The target is an AraC family transcriptional regulator from Sphingomonadales.

Target sequence, possibly a single domain of the protein: MGEQVLLASGHEPPRELLRRSLAEALLRIAAEECGQPARQHGDRLVTRFQALVEAHCRRERRLAFYAQGLCCTERTLTRRVGEALGVSPMDYLHQRLAVEATRLLRFTNASCADVADELSFEDPSYFSRWYRRMTGRRPSTISGRQRAGRGSS

Starting minibinder, 94 residues: SVEEIEAEEKRIYNRIMKLLKKALKAAKKGGDKDLVKLLKKGIKGLKALRKSFKKSAKKAKANGGKNLSRLRAKMLAAMHKFLMSLAIKILSLP

The two are predicted to dock like this:
Amino acid sequence: MGEQVLLASGHEPPRELLRRSLAEALLRIAAEECGQPARQHGDRLVTRFQALVEAHCRRERRLAFYAQGLCCTERTLTRRVGEALGVSPMDYLHQRLAVEATRLLRFTNASCADVADELSFEDPSYFSRWYRRMTGRRPSTISGRQRAGRGSS
Amino acid sequence: SVEEIEAEEKRIYNRIMKLLKKALKAAKKGGDKDLVKLLKKGIKGLKALRKSFKKSAKKAKANGGKNLSRLRAKMLAAMHKFLMSLAIKILSLP
């Protein structure tokens, strides 16, 4: 039994449904296969780091916060995450945050400013530049609010 | 062992490839040309990741199986980055 790819139903464009289902399946595989802690020889610190990111990435982006919560130095955290996941802790966090931002923009009809606020960006303009750097797209391109139609035709 | 990591890589690769090929068929049937193009590029990229992994695994075997945790970490990180990047690109299509 393979991964489910939903077919379109109702009034939503069929391609929107396929795209969403596919992205969710890819993220599920990432979590199930690639986000698991290192095995017996692995690193419980990295597992705890990933859990902290899931819990706090919307409000906290400082490496020091995560190192303190894990009772380790920033250097140790960077080394251990790099060894286990092949990326820096901050790169990992930003990747996860970009997925969350995309989800909020696409599926909740939140404005760019609303998403920036929800993810604790002080400045919507900075959020937009960060988002473009991470994804190659502006938030307005993704936003469900833009797709729901503005006043002018 | 290297063989265990190779088996893990193969399982993950096959799971992703099966999903992408099924999605490509659905995208073609639905006429989603942007998604078709992206998925074809994604399949090519996944094959390149596998080629790179096989090269690293061959080196690890020649080196008596040392640095196994580094080999596995690099494989998982590459797969994770690939999956996250592709998901974002799909959701970002016009």

All structures and binding changes described here are computed predictions, not laboratory measurements.

## Candidate 1: A78→N and L83→A

With A78→N and L83→A in helix 3, the binder is predicted to bind the target about as before. Position 78 has no steady target contact with either side chain. Binder L83 rests against target L26, I29 and A30, whereas alanine reaches only L26, and binder L76 picks up target C34. The leucine's bulk appears dispensable. The starting design remains the running best.

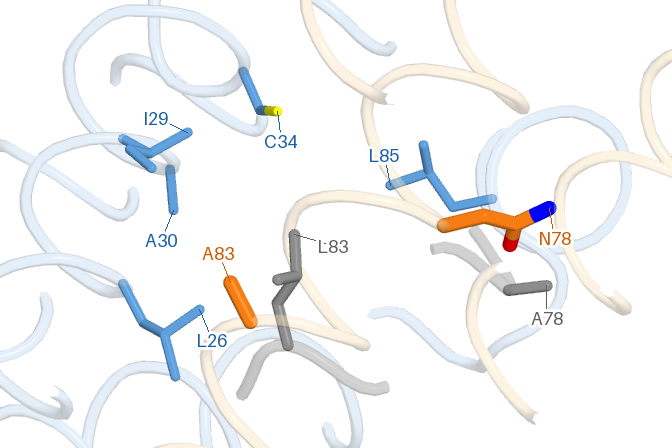
Binder L83→A and A78→N, with old side chains in gray, new ones in orange, and target L26, I29, A30, C34 and L85 in blue. Each close-up shows one of several predicted models, with close polar atoms joined by dashes; the text follows the consensus of the predictions, so the two can differ.

## Candidate 2: M79→F and H80→W

The substitutions are M79→F and H80→W, both in helix 3. Predicted affinity is maintained. Position 79 only grazes target C34 either way. Binder W80 keeps the histidine's contact with target C34 and trades Y92 for Q95, so the larger ring seems to shift the packing without improving it. Neither substitution is kept.

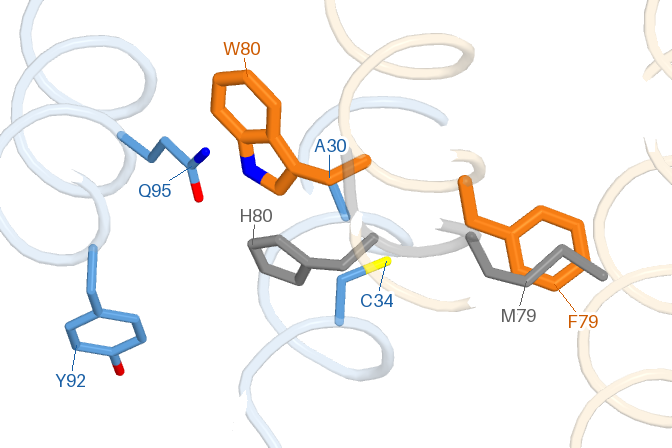
Binder H80→W and M79→F with target A30, C34, Y92 and Q95.

## Candidate 3: I90→R and L93→E

The modelled effect of I90→R and L93→E on binding is neutral. Late in helix 3, binder I90 lies against target R19 and L22, while arginine merely brushes R19. In the binder's tail, E93 meets target R137, and its backbone hydrogen bond moves from target R147 to R19. Contacts elsewhere are both gained and lost, perhaps balancing out. The running best is unchanged.

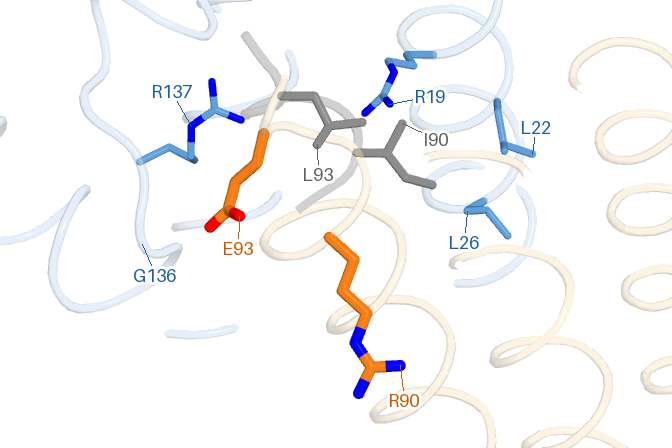
Binder L93→E and I90→R with target R19, L22, L26 and R137.

## Candidate 4: I16→V and D32→R

Applied to the running best, I16→V and D32→R are predicted to be binding-neutral. Valine in helix 1 still touches target I29. The charge reversal at loop position 32 preserves packing with target R15 but removes a salt bridge to target R19. Either that bridge contributes little, or new helix 3 contacts with target C34 and L27 compensate. The pair is set aside.

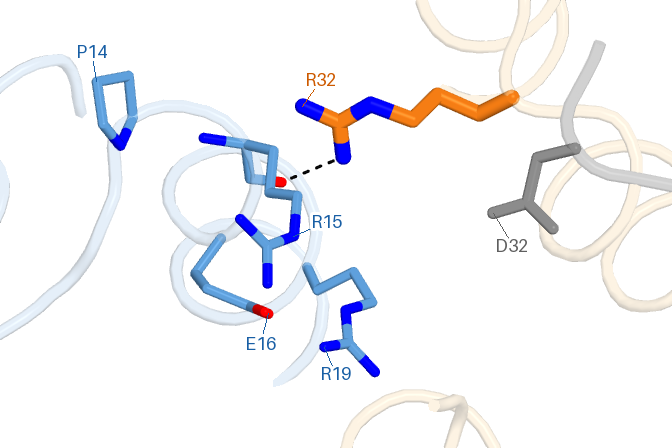
Binder D32→R with target P14, R15, E16 and R19.

## Candidate 5: R15→T and A26→L

If R15→T and A26→L are applied to helix 1, binding is expected to stay flat. Threonine retains contact with target I29 but gives up the arginine's salt bridges to target E32 and E33. Such bridges often add little because water competes for the charges, which may be the case here. Binder position 26 meets target L18 with either side chain. Neither change carries forward.

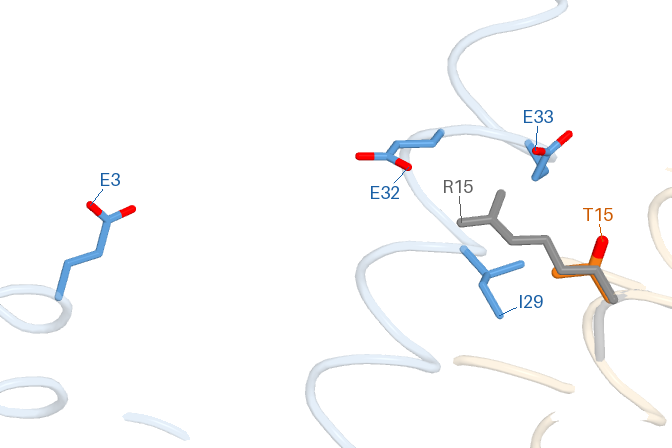
Binder R15→T with target I29, E32 and E33.

## Candidate 6: R15→K and K81→R

The binder carrying R15→K and K81→R matches the running best in predicted binding. Both substitutions preserve positive charge. Binder K15 still lies against target I29 and pairs with E33, though no longer with E32. Position 81 in helix 3 has no lasting target contact before or after. The running best stands.

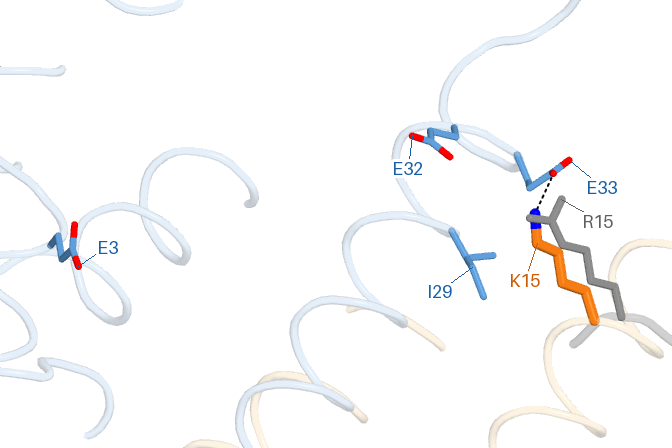
Binder R15→K with target I29, E32 and E33.

## Candidate 7: R70→N and A87→V

With R70→N and A87→V in helix 3, the modelled binder engages the target about as readily as before. Position 70 makes no steady contact. Binder V87 sits against target A23, L26 and L27 just as alanine does, so there appears to be room for a slightly larger nonpolar group. Added packing elsewhere brings no clear benefit, and the pair is dropped.

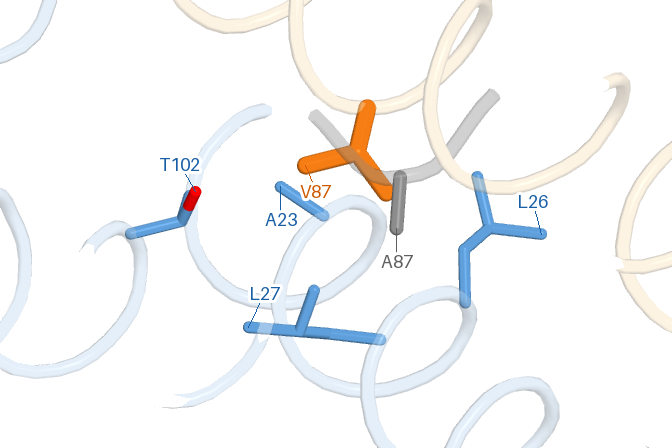
Binder A87→V with target A23, L26, L27 and T102.

## Candidate 8: M84→F and S92→A

This candidate introduces M84→F and S92→A in helix 3. Predicted affinity improves. Binder M84 lies along target Q95, R96 and V99, whereas phenylalanine settles among L27, A98, V99 and T135. A rigid ring plausibly fills this largely nonpolar pocket better than a flexible chain. Binder A92 still touches target R137 but loses the backbone hydrogen bond, and binder I88 gains target T102. This comparison cannot separate the substitutions, and both enter the running best.

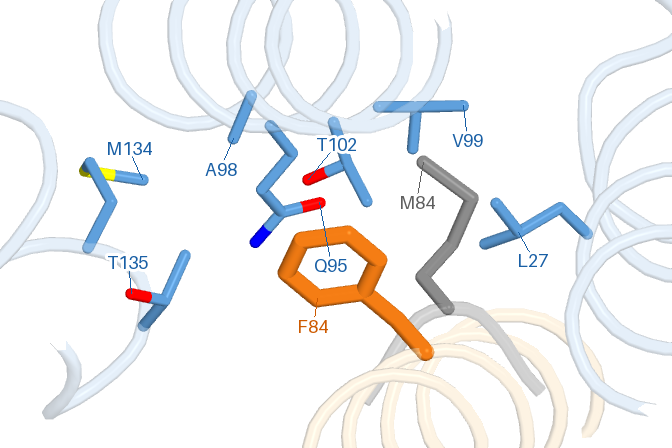
Binder M84→F with target L27, Q95, A98, V99 and T135.

## Candidate 9: R15→H

R15→H has a neutral effect on computed binding. Histidine keeps the packing against target I29 and replaces the salt bridges to target E32 and E33 with a hydrogen bond to E33. Elsewhere, binder H80 loses target C34. This lone substitution suggests that position 15 does not need a full positive charge. It is not retained.

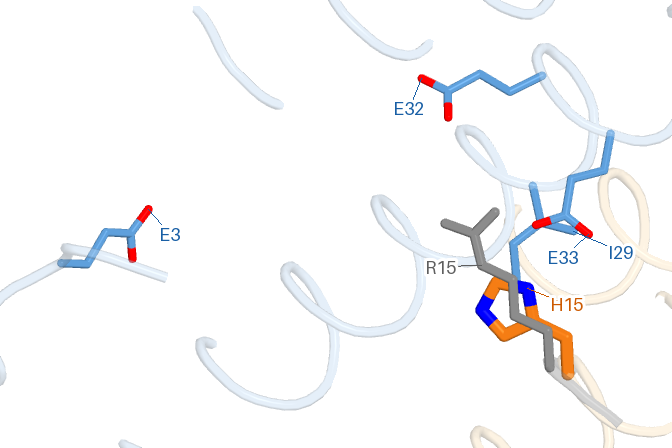
Binder R15→H with target I29, E32 and E33.

## Candidate 10: L35→V

Made in helix 2 of the running best, L35→V is predicted to be binding-neutral. Leucine contacts target L18, while the shorter valine leans on target R19. The hydrocarbon portion of an arginine can also serve as a packing surface, which may make this an even trade. The binder keeps L35.

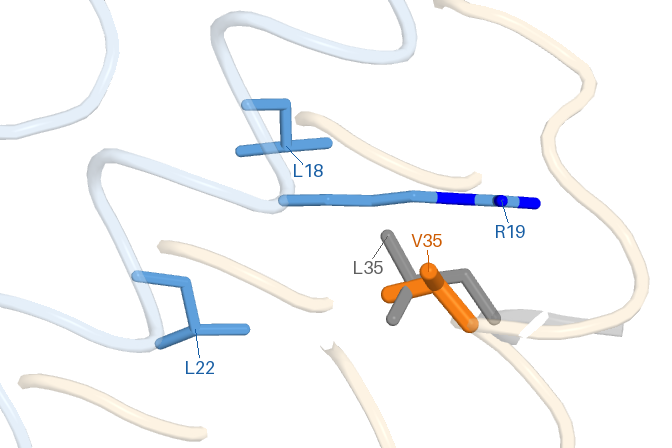
Binder L35→V with target L18, R19 and L22.

## Candidate 11: H80→F

If H80→F is applied, binding is expected to go up. In the running best, H80 touches target A30 and C34. Phenylalanine keeps these and extends to target Q95 and V99, while binder R72 gains a hydrogen bond to the backbone of target P37. A wholly nonpolar ring probably suits this patch better than histidine. Size or shape may matter too, since tryptophan gives no gain in candidate 2, albeit in a different background. F80 joins the running best.

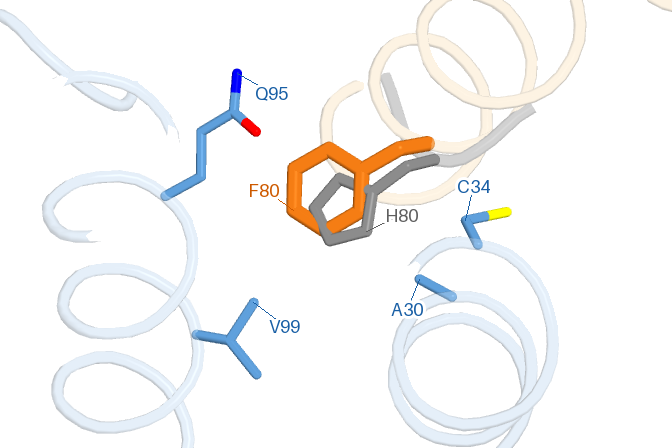
Binder H80→F with target A30, C34, Q95 and V99.

## Candidate 12: R70→H and A92→M

Carrying R70→H and A92→M, the binder falls far below the running best in predicted binding. Binder H70 only skims target E83. Binder M92 reaches beyond target R137 to T141 and I142, but binder I88 loses target T102 and R137, and binder L91 loses its backbone hydrogen bond to target R106. Extra bulk at 92 may unseat the end of helix 3, though its effect is not isolated. Both substitutions are discarded.

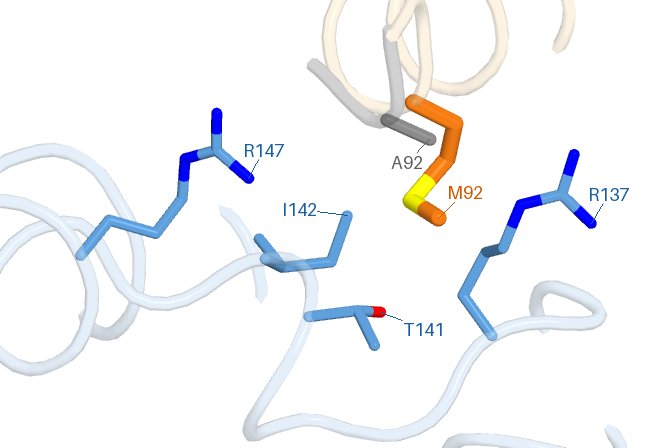
Binder A92→M with target R137, T141, I142 and R147.

## Candidate 13: L83→Y and A92→T

With L83→Y and A92→T, the binder is predicted to bind far less readily. Tyrosine keeps target I29 and A30 but loses L26. Threonine adds a hydrogen bond to target R137 and touches I142, yet binder L91 again loses its bond to target R106. Binder F84 and R72 also part from target A98 and A38, respectively. Either enlarged side chain could be displacing helix 3, and neither is kept.

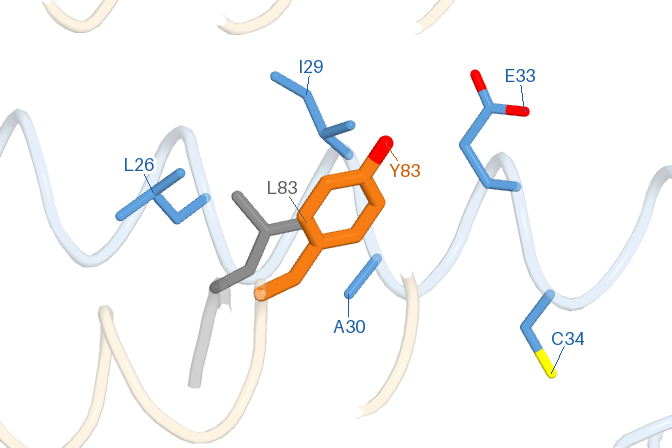
Binder L83→Y with target L26, I29, A30, E33 and C34.

## Candidate 14: E4→K and R11→E

Here E4→K and R11→E reverse charges in helix 1. Modelled affinity holds steady. Position 4 loses a faint contact with target Q40, and position 11 swaps a salt bridge with target E33 for one with target R39. With partners of both signs nearby, either charge seems acceptable at 11. The running best stays as it is.

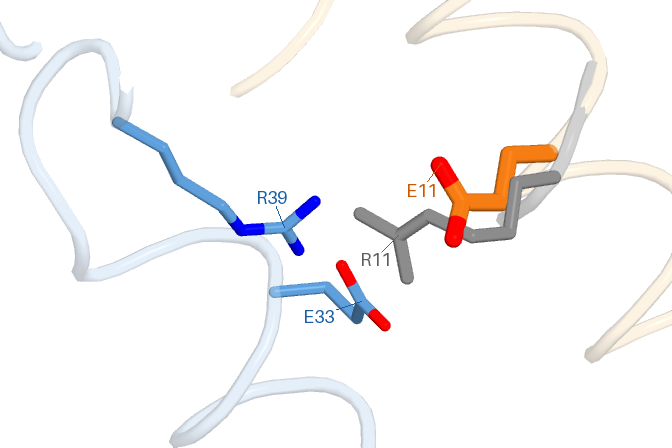
Binder R11→E with target E33 and R39.

## Candidate 15: L19→V and F84→M

The predicted effect of L19→V and F84→M on binding is strongly detrimental. In helix 1, binder L19 nestles against target L22, A25 and L26, which the shorter valine scarcely reaches. Methionine at 84 holds target A98 and V99 but loses L27 and T135. Both changes thin the hydrophobic packing, a likely cause of the drop, although their shares are unknown. L19 and F84 stay.

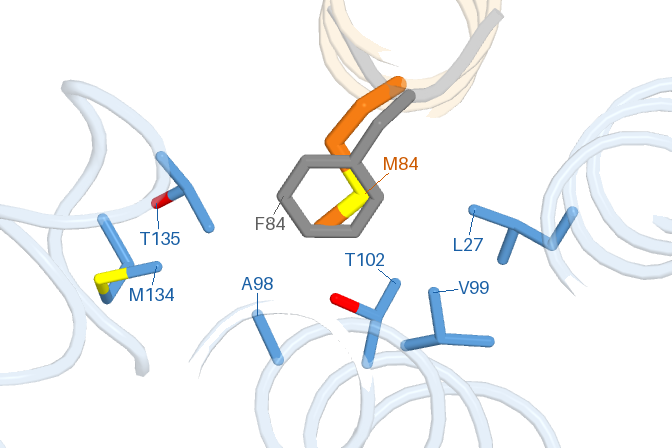
Binder F84→M with target L27, A98, V99 and T135.

## Candidate 16: A73→E and F80→E

Applied to the running best, A73→E and F80→E strongly disfavor modelled binding. Position 73 in helix 3 still contacts target L85. Binder E80 keeps target C34 and forms a salt bridge with R96, but abandons A30, Q95 and V99. Binder R72 also loses its hold on the target loop from Q36 to A38. The bridge probably cannot repay the lost packing and the cost of placing charges against nonpolar surface. The pair is rejected.

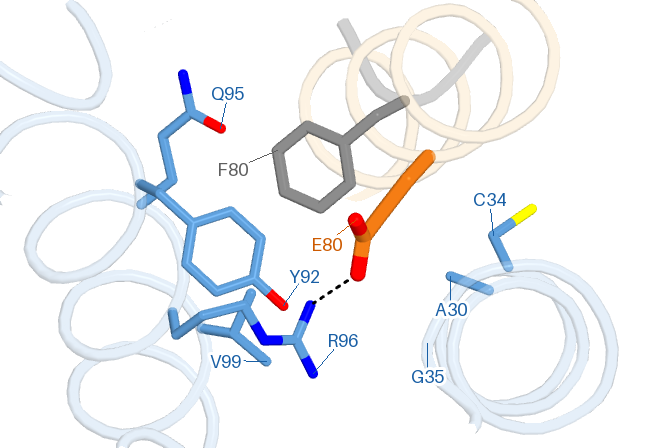
Binder F80→E with target A30, C34, Q95, R96 and V99.

## Candidate 17: R15→W and L83→A

If R15→W and L83→A are applied, predicted binding rises. Tryptophan forgoes the salt bridges and lies against target I29 and E33, perhaps covering them with its broad ring. Binder A83 touches only target A30, while binder I12 loses target E33 and binder F80 loses target C34. The contacts alone therefore do not explain the gain. L83→A also appears in the neutral candidate 1, but the background has since changed, so W15 cannot take sole credit. Both enter the running best.

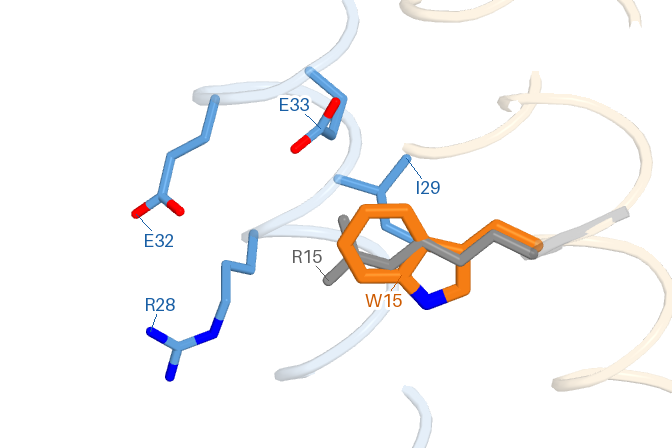
Binder R15→W with target R28, I29, E32 and E33.

## Candidate 18: L20→W and I88→Y

The binder carrying L20→W and I88→Y greatly underperforms the running best in predicted binding. Beforehand, L20 in helix 1 lightly brushes target L22 and L26, and I88 in helix 3 fits against target T102, T135 and R137. Afterward, the binder cannot be placed reliably on the target, so there are no new contacts to interpret. Crowding by either large ring is only a possibility. Neither is adopted.

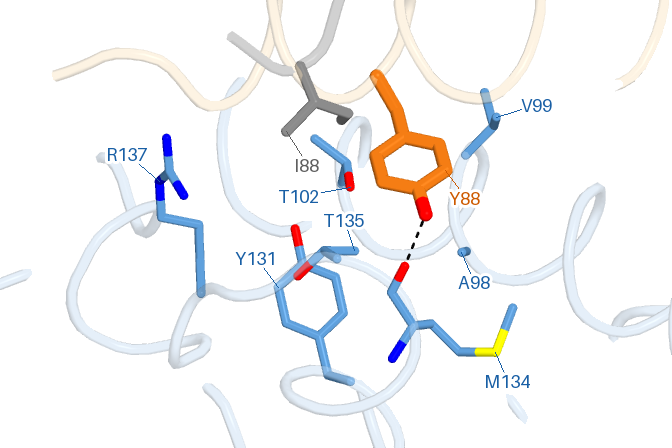
Binder I88→Y with target A98, V99, T102, Y131, T135 and R137.

## The final design and what the target favors

The overall best is candidate 17, which carries R15→W, H80→F, L83→A, M84→F and S92→A. It is predicted to bind far better than the starting design, with a confidently modelled interface.

Final sequence: SVEEIEAEEKRIYNWIMKLLKKALKAAKKGGDKDLVKLLKKGIKGLKALRKSFKKSAKKAKANGGKNLSRLRAKMLAAMFKFAFSLAIKILALP

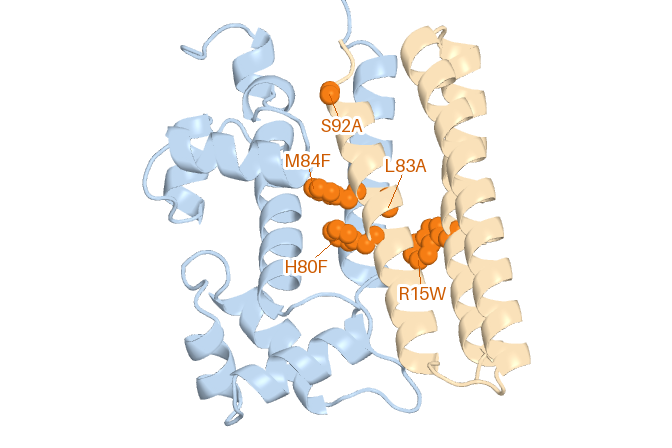
The whole final complex, with the target in pale blue, the binder in pale orange and side chains that differ from the start as orange spheres.

The predictions favor a mostly hydrophobic face on binder helix 3. The clearest preference is phenylalanine at 80, against target A30, Q95 and V99. Phenylalanine at 84, among target L27, A98, V99 and T135, is supported by paired substitutions in both directions. Aliphatic I88 and L91 continue this face, with small residues at 83, 87 and 92. Backbone hydrogen bonds secure its ends, linking binder R72 to target Q36 and P37, and binder L91 to target R106 and R147.

On binder helix 1, the favored design has leucine at 19 to reach target L22, A25 and L26, and tryptophan at 15 over target I29 and E33. The salt bridges made by binder positions 11, 15 and 32 appear replaceable.

The predictions argue against acidic residues at binder positions 73 and 80, reduced packing at 19 and 84, large aromatics at 20, 83 and 88, and methionine or threonine at 92. Each warning comes from paired substitutions, so the blame on any one position is tentative. Overall, predicted binding benefits more from well-fitted nonpolar side chains than from added charge pairs or bulk alone.